Mutating a helical minibinder against a putative hemerythrin domain

The target is a putative hemerythrin HHE cation binding region from Alphaproteobacteria.

Target sequence: MDTYPWSEAYATGNWVIDTQHRRLLELASLLAAALDEGRSDEIAEQAMSALESYVRFHFAEEEAFLASIRAPSLAKHRRVHASLTLDVEAMRFNLVARYPGVGEQLARWVTNCLVPHMVKEDMAAVAATGSKGSRPRPAAAGECTL

Starting binder sequence: DSDEDEEEKREEFDELEEKYRKRIEEMMKGGGSPDDEEELMKLFDELMEKAPEIPDDEDGSRYYGWLLEWAIIIFLILLALFRRRRR

Backbone model:
Amino acid sequence: MDTYPWSEAYATGNWVIDTQHRRLLELASLLAAALDEGRSDEIAEQAMSALESYVRFHFAEEEAFLASIRAPSLAKHRRVHASLTLDVEAMRFNLVARYPGVGEQLARWVTNCLVPHMVKEDMAAVAATGSKGSRPRPAAAGECTL
Amino acid sequence: DSDEDEEEKREEFDELEEKYRKRIEEMMKGGGSPDDEEELMKLFDELMEKAPEIPDDEDGSRYYGWLLEWAIIIFLILLALFRRRRR
């Protein structure tokens, strides 16, 4: 079973953001376990609700925090957050339309898209004071597809 | 004095939520047993009991409201997954 343990390397220093990141990692581990057991569809509504709650609350908090520290990555975060929010909306539509396999879709999306976004942003924040002006990734790094 | 009461209530909730989170982590590592589920249910009940005591202010209310919502959703996921294991 894949696990997503918290690391102090992910800490932003904002206790609200760090708590929310820890909770996402806990959800990611639960979804990975469900996926491994072929049980993702049994928890699809709960997973959907958790992701909607996370996107609604966390993205706004993170953007406000990044603005408060004048992070150079704020514009990138807003673009990525908008794309991720559209993905969440699309998966809710699929669930309401009763498409099969939405639970698996949610679990894989968390692993392939949402957690890497969180981890990469933490690493970028840690590297900001030592960075030599590395070029940012292209905005359309969209290997995260539904 | 009332500020100290509010901070104490927040600290009590934070400690309970941390115990709840750590229990979840342990259950995920060990695969869950009936004793683990019982302890998690007790911690969840305590969180539900303490949630109304959290002072209502703009920032605190949103954060603790989110934590409670999250705890409920995770609890439902764990119940669903552990029920299948026990059958």

All structures and binding outcomes below come from computation, not from experiment.

1. The first variant carries p.Arg21Met, p.Tyr63Phe and p.Trp70Ile. In binder helix 1, Arg21 forms a salt bridge with target Glu26 but lies near target Arg22 and Arg23. In helix 3, Tyr63 rests on target Trp15, Val16 and Thr19, and Trp70 on target Arg23, Leu27, Ala50 and Tyr54. Predicted affinity is essentially unchanged, so the starting design stays. Met21 sheds both attraction and repulsion, Phe63 keeps its partners, and Ile70 reaches only target Ala50. New contacts from binder Asp14 and Trp66 may offset that loss.

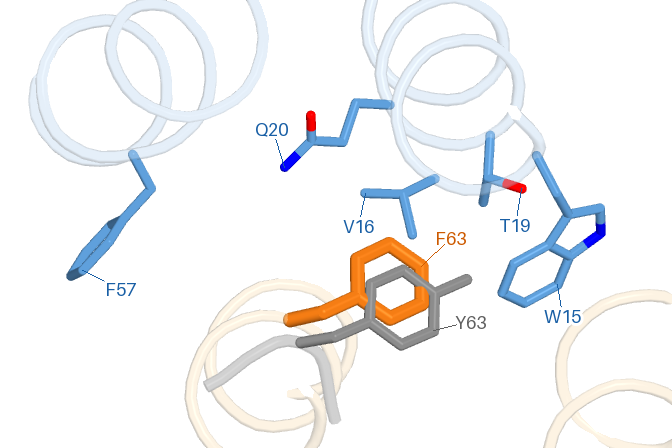
The p.Tyr63Phe site with target Trp15, Val16 and Thr19, showing the old side chain in gray, the new in orange and target residues in blue. Dashes in these pictures mark polar contacts in a single prediction; a bond that most other predictions lack is treated as absent in the text.

2. Next come p.Arg21Lys, p.Arg62Met and p.Ile74Val. Arg21 pairs with target Glu26, while in helix 3 Arg62 lies against target Phe57 and Ile74 against target Leu30. Computed binding goes down sharply. Met62 and Val74 keep their partners, but Lys21 loses the salt bridge while remaining near both target arginines. Repulsion without compensation may contribute, although no mutation is isolated.

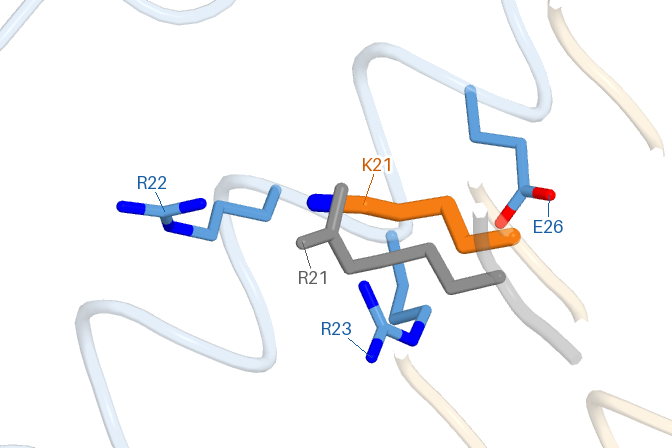
The p.Arg21Lys site with target Arg22, Arg23 and Glu26.

3. This variant combines p.Ala51Ile, p.Trp70Val and p.Arg84Gly. Ala51, in helix 2, has no lasting target contact; Trp70 sits mid-interface, and Arg84, late in helix 3, leans on target Arg39. The combination is computed to be very unfavorable, and no reliable complex emerges. Valine may fill too little of the tryptophan's space, but isoleucine was tolerated there in variant 1, so the other mutations may matter too.

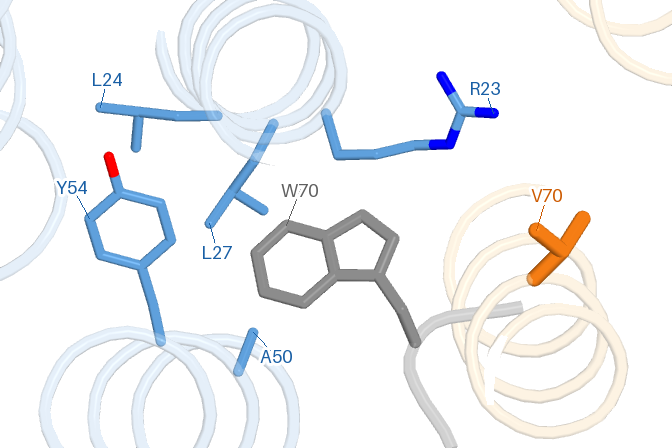
The p.Trp70Val site, overlaid on the earlier design's pose, with target Arg23, Leu27, Ala50 and Tyr54.

4. The single mutation p.Arg84Trp replaces the arginine that touches target Arg39 despite their shared charge. It is predicted to impair binding. Trp84 only grazes target Arg39 and Glu42, and binder Arg21 loses its packing against target Arg23. The rigid ring probably fits this charged edge poorly.

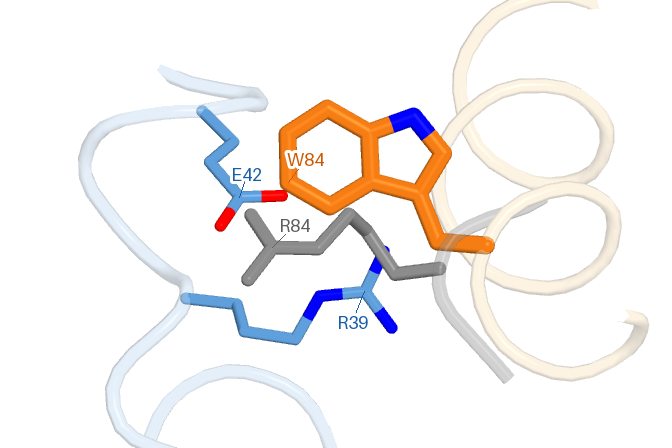
The p.Arg84Trp site with target Arg39 and Glu42.

5. Here the mutations are p.Met28Tyr, p.Tyr63Gln and p.Arg85Gln. Met28, in helix 1, contacts target Ser29 and Leu30, Tyr63 covers the patch around target Trp15, and Arg85 brushes target Glu37. The variant comes out behind in the prediction. Tyr28 keeps both partners and Gln85 has none. Gln63 hydrogen-bonds to target Gln20 and the Val16 backbone but leaves Thr19, suggesting that polar bonds may not replace an aromatic face here.

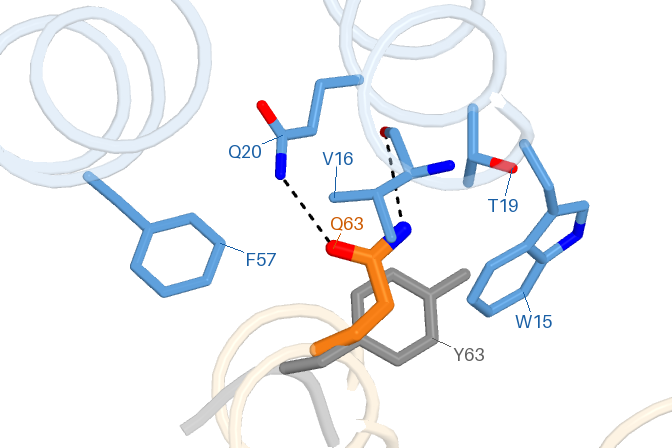
The p.Tyr63Gln site with target Trp15, Val16, Thr19 and Gln20.

6. This variant joins p.Arg21Met, p.Leu79Ile and p.Arg84Gly. The arginines contact target Arg23 and Glu26, and target Arg39, respectively; Leu79, in helix 3, has no steady partner. Computed binding holds about level, and the starting design remains the best design so far. Met21 still lies against target Arg23 and Glu26, while Ile79 and Gly84 make no lasting contact. Neither arginine seems essential here, perhaps because each brings repulsion along with its contacts.

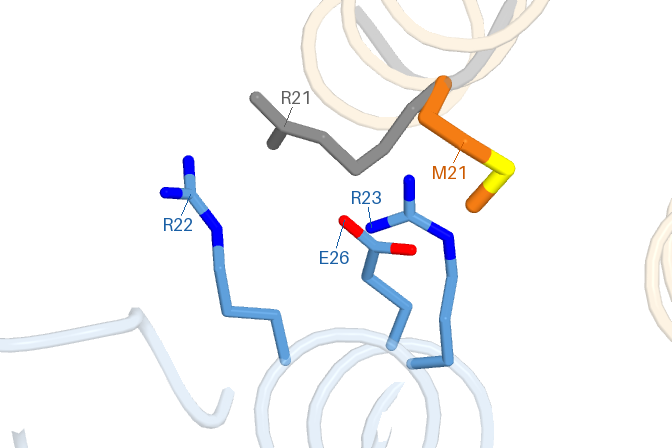
The p.Arg21Met site with target Arg22, Arg23 and Glu26.

7. On its own, p.Ile77Ala shortens a helix 3 side chain that nestles among target Leu30, Ile43 and Gln46. Predicted affinity decreases steeply, and the binder has no dependable placement. A methyl group probably cannot fill this largely hydrophobic hollow, which marks Ile77 as a likely anchor.

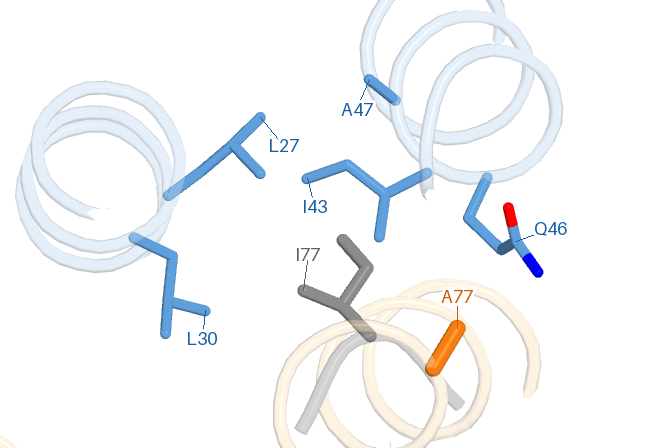
The p.Ile77Ala site, overlaid on the earlier design's pose, with target Leu30, Ile43 and Gln46.

8. The mutations p.Met28Gly, p.Ile73Phe and p.Leu81Met arrive together. Met28 touches target Ser29 and Leu30; along helix 3, Ile73 meets target Gln46, Ser49 and Ala50, and Leu81 meets target Ala34, Arg39 and Ile43. Computed binding goes down. Gly28 loses both partners, Phe73 trades target Gln46 for Ser53, and Met81 keeps its backbone hydrogen bond to target Arg39 but no longer packs there. Any of these losses could contribute.

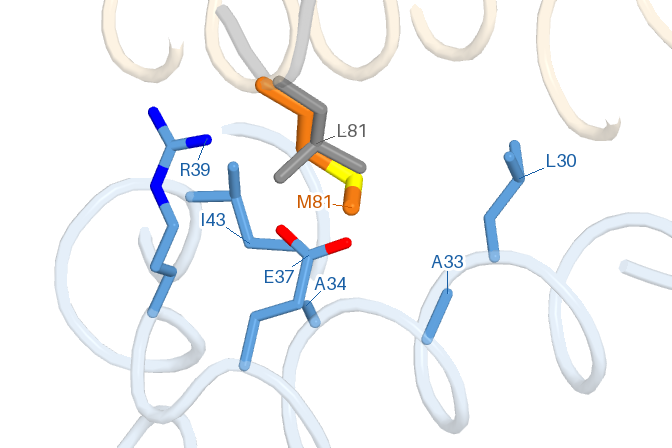
The p.Leu81Met site with target Ala34, Arg39 and Ile43.

9. Three helix 3 positions change in p.Arg62Lys, p.Leu67Asp and p.Trp70Asn. Arg62 lies on target Phe57, Leu67 skims target Arg23, and Trp70 reaches target Leu27 and Tyr54, among others. The variant falls far behind in the prediction, with no trustworthy binding geometry. Placing a charge and a small amide in formerly nonpolar positions plausibly costs both packing and the energy of shedding water.

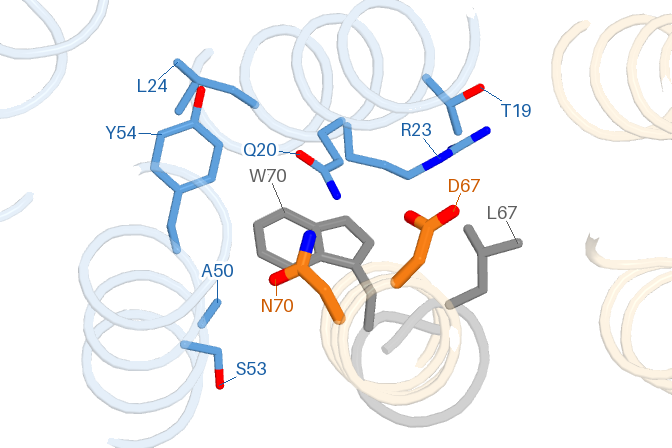
The p.Trp70Asn and p.Leu67Asp sites with target Arg23, Ala50 and Tyr54.

10. This variant contains p.Tyr63Leu, p.Trp66Ile and p.Ile77Thr. Tyr63 covers target Trp15 and Ile77 meets target Leu30 and Ile43. Between them, Trp66 contacts target Gln20, Arg23 and Phe57 and hydrogen-bonds to target Ser53. The set is predicted to impair binding severely, and the model settles on no convincing complex. Two rings and a likely anchor are altered at once, so their shares cannot be separated.

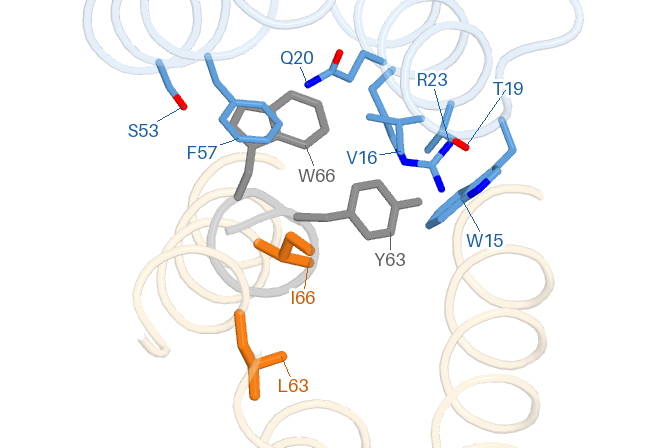
The p.Trp66Ile and p.Tyr63Leu sites, overlaid on the earlier design's pose, with target Trp15, Gln20, Ser53 and Phe57.

11. Next are p.Met28Leu, p.Tyr63Phe and p.Ile74Ser. Met28 and Ile74 both touch target Leu30, and Tyr63 sits on target Trp15, Val16 and Thr19. Predicted affinity increases, making this the best design so far, and all three mutations carry forward. Leu28 stays on target Leu30, Ser74 only brushes it, and Phe63 keeps its patch. Binder Asp14 gains target Trp15 and binder Trp70 gains target Leu24, although binder Leu81 loses target Ile43. Slightly different seating may explain the gain, which cannot be assigned to one mutation.

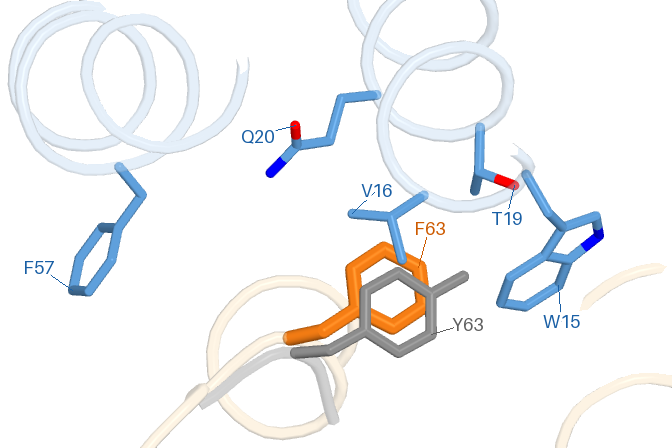
The p.Tyr63Phe site with target Trp15, Val16 and Thr19.

12. The lone mutation p.Phe63Asn replaces the ring lying on target Trp15, Val16 and Thr19. Computed binding drops heavily, and no credible complex is found. Together with the tyrosine, glutamine and leucine variants, this suggests that the patch needs a broad aromatic surface, with or without a hydroxyl.

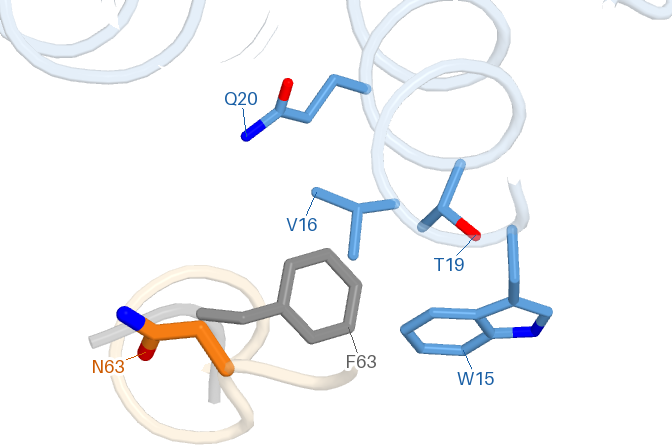
The p.Phe63Asn site with target Trp15, Val16 and Thr19.

13. In helix 1, p.Glu25Lys reverses the charge of a residue that now has no steady target contact, though it lay near target Glu26 in the starting design. The variant comes out ahead in the prediction and becomes the best design so far, keeping Lys25. The lysine has no steady partner either, so contacts do not explain the gain. Longer-range attraction to acidic target residues is one possibility.

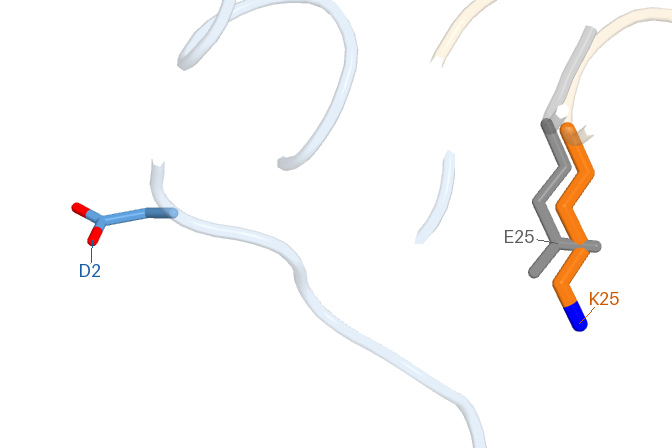
The p.Glu25Lys site with target Asp2.

14. This variant brings p.Arg21Met, p.Leu81Ile and p.Arg84Ala. Arg21 pairs with target Glu26, Arg84 now pairs with target Glu42, and Leu81 contacts target Ala34 and Arg39. The result is computed to be strongly unfavorable. Both salt bridges disappear, Ile81 retains only target Ala34, and binder positions 80 and 81 lose their backbone hydrogen bonds to target Arg39. Since variant 6 tolerated losing both arginines, the disturbed helix end is a reasonable suspect, though the background now differs.

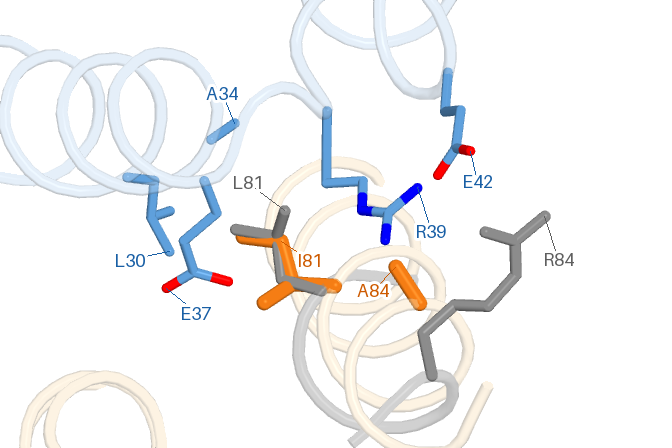
The p.Leu81Ile and p.Arg84Ala sites with target Ala34, Arg39 and Glu42.

15. With p.Ile73Leu, an isomer replaces the residue lying on target Gln46, Ser49 and Ala50. Predicted affinity decreases. Leu73 keeps all three partners, but binder Ile24 leaves target Glu26 and binder Arg21 nears target Arg22. Isoleucine's branching may seat the binder better, which would also fit the phenylalanine in variant 8.

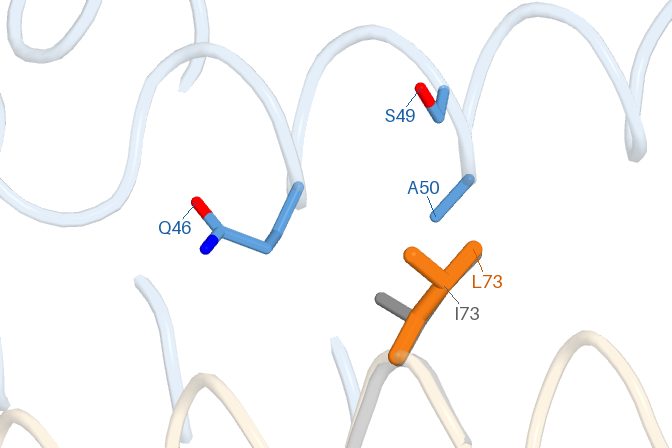
The p.Ile73Leu site with target Gln46, Ser49 and Ala50.

16. The mutation p.Asp59Leu alters a residue early in helix 3 with no lasting target contact. Computed binding goes down markedly. Leu59 hardly reaches target Val16, and binder Arg62 gains a salt bridge to target Glu61, but binder Ile24, Leu76 and Leu78 all lose contacts. Aspartate often stabilizes the start of a helix, so the effect may act through the binder's own structure.

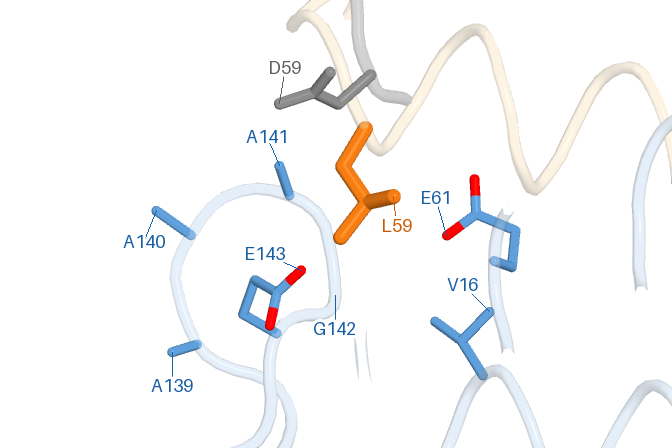
The p.Asp59Leu site with target Val16 and Glu61.

17. Here p.Phe13Tyr accompanies p.Arg62Glu and p.Arg84Ala. Phe13, in helix 1, has no steady target partner, Arg62 lies on target Phe57, and Arg84 pairs with target Glu42. The variant lands well behind in the prediction. Tyr13 stays clear of the target, Glu62 still touches target Phe57, and Ala84 loses the salt bridge. A negative charge in the neighborhood of target Glu61 may add to the cost.

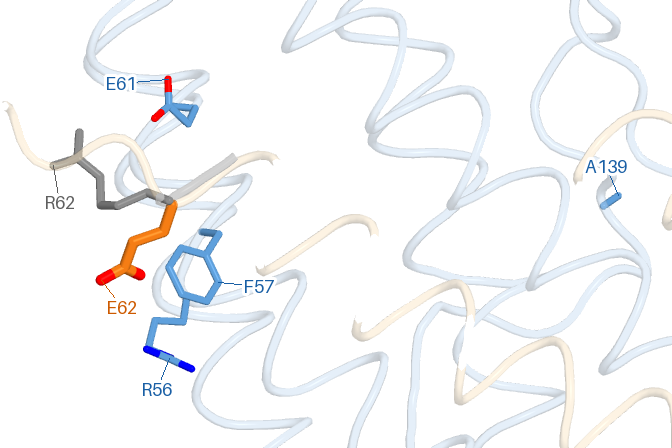
The p.Arg62Glu site with target Arg56, Phe57 and Glu61.

18. This variant combines p.Phe13Tyr, p.Arg21Met and p.Arg62Glu. Phe13 is out of contact, Arg21 pairs with target Glu26, and Arg62 rests on target Phe57. It is predicted to impair binding greatly. Met21 loses the salt bridge, Glu62 keeps its partner, and binder Leu76 leaves target Gln46. The pair shared with variant 17 is the likelier cause, although Tyr13 and Glu62 are never separated.

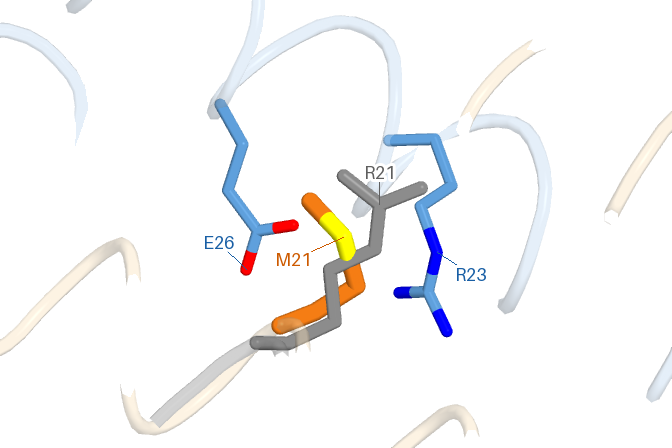
The p.Arg21Met site with target Arg23 and Glu26.

The best design overall is variant 13, carrying p.Glu25Lys, p.Met28Leu, p.Tyr63Phe and p.Ile74Ser. Its interface is modelled with confidence, and its predicted binding is far better than that of the starting design.

Final binder sequence: DSDEDEEEKREEFDELEEKYRKRIKEMLKGGGSPDDEEELMKLFDELMEKAPEIPDDEDGSRFYGWLLEWAIISFLILLALFRRRRR

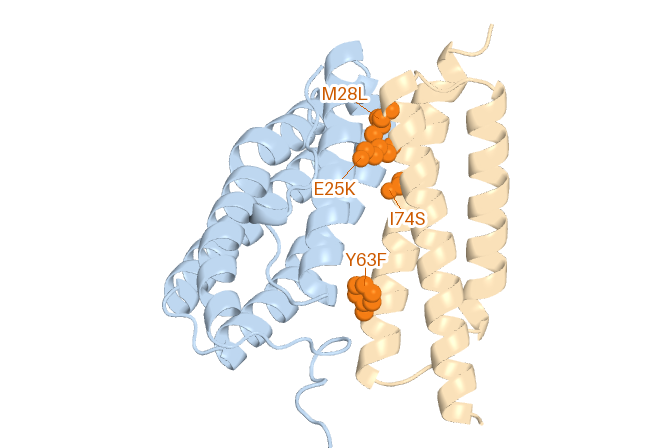
The whole final complex, with the target in pale blue, the binder in pale orange and side chains that differ from the start as orange spheres.

The predictions favor an interface carried by binder helix 3. Position 63 wants an aromatic ring against target Trp15, Val16 and Thr19, and position 77 a sizeable hydrophobic side chain against target Leu30 and Ile43. Isoleucine is preferred to leucine at 73. Trp66 and Trp70 make broad contacts and hydrogen-bond to target Ser53, although neither is tested alone and one variant tolerates isoleucine at 70. Leu81 appears worth keeping, along with the backbone hydrogen bonds to target Arg39.

Around this core, the predictions favor Lys25 and Asp59, and the combination of Leu28, Phe63 and Ser74, whose hydroxyl bonds to target Glu26 in the final model. Arg62 is the safer choice beside target Phe57, since every variant replacing it fares poorly, always alongside other mutations. They argue against small or polar side chains at 63 and 77, tryptophan at 84, and assuming that a residue without target contacts is free to change.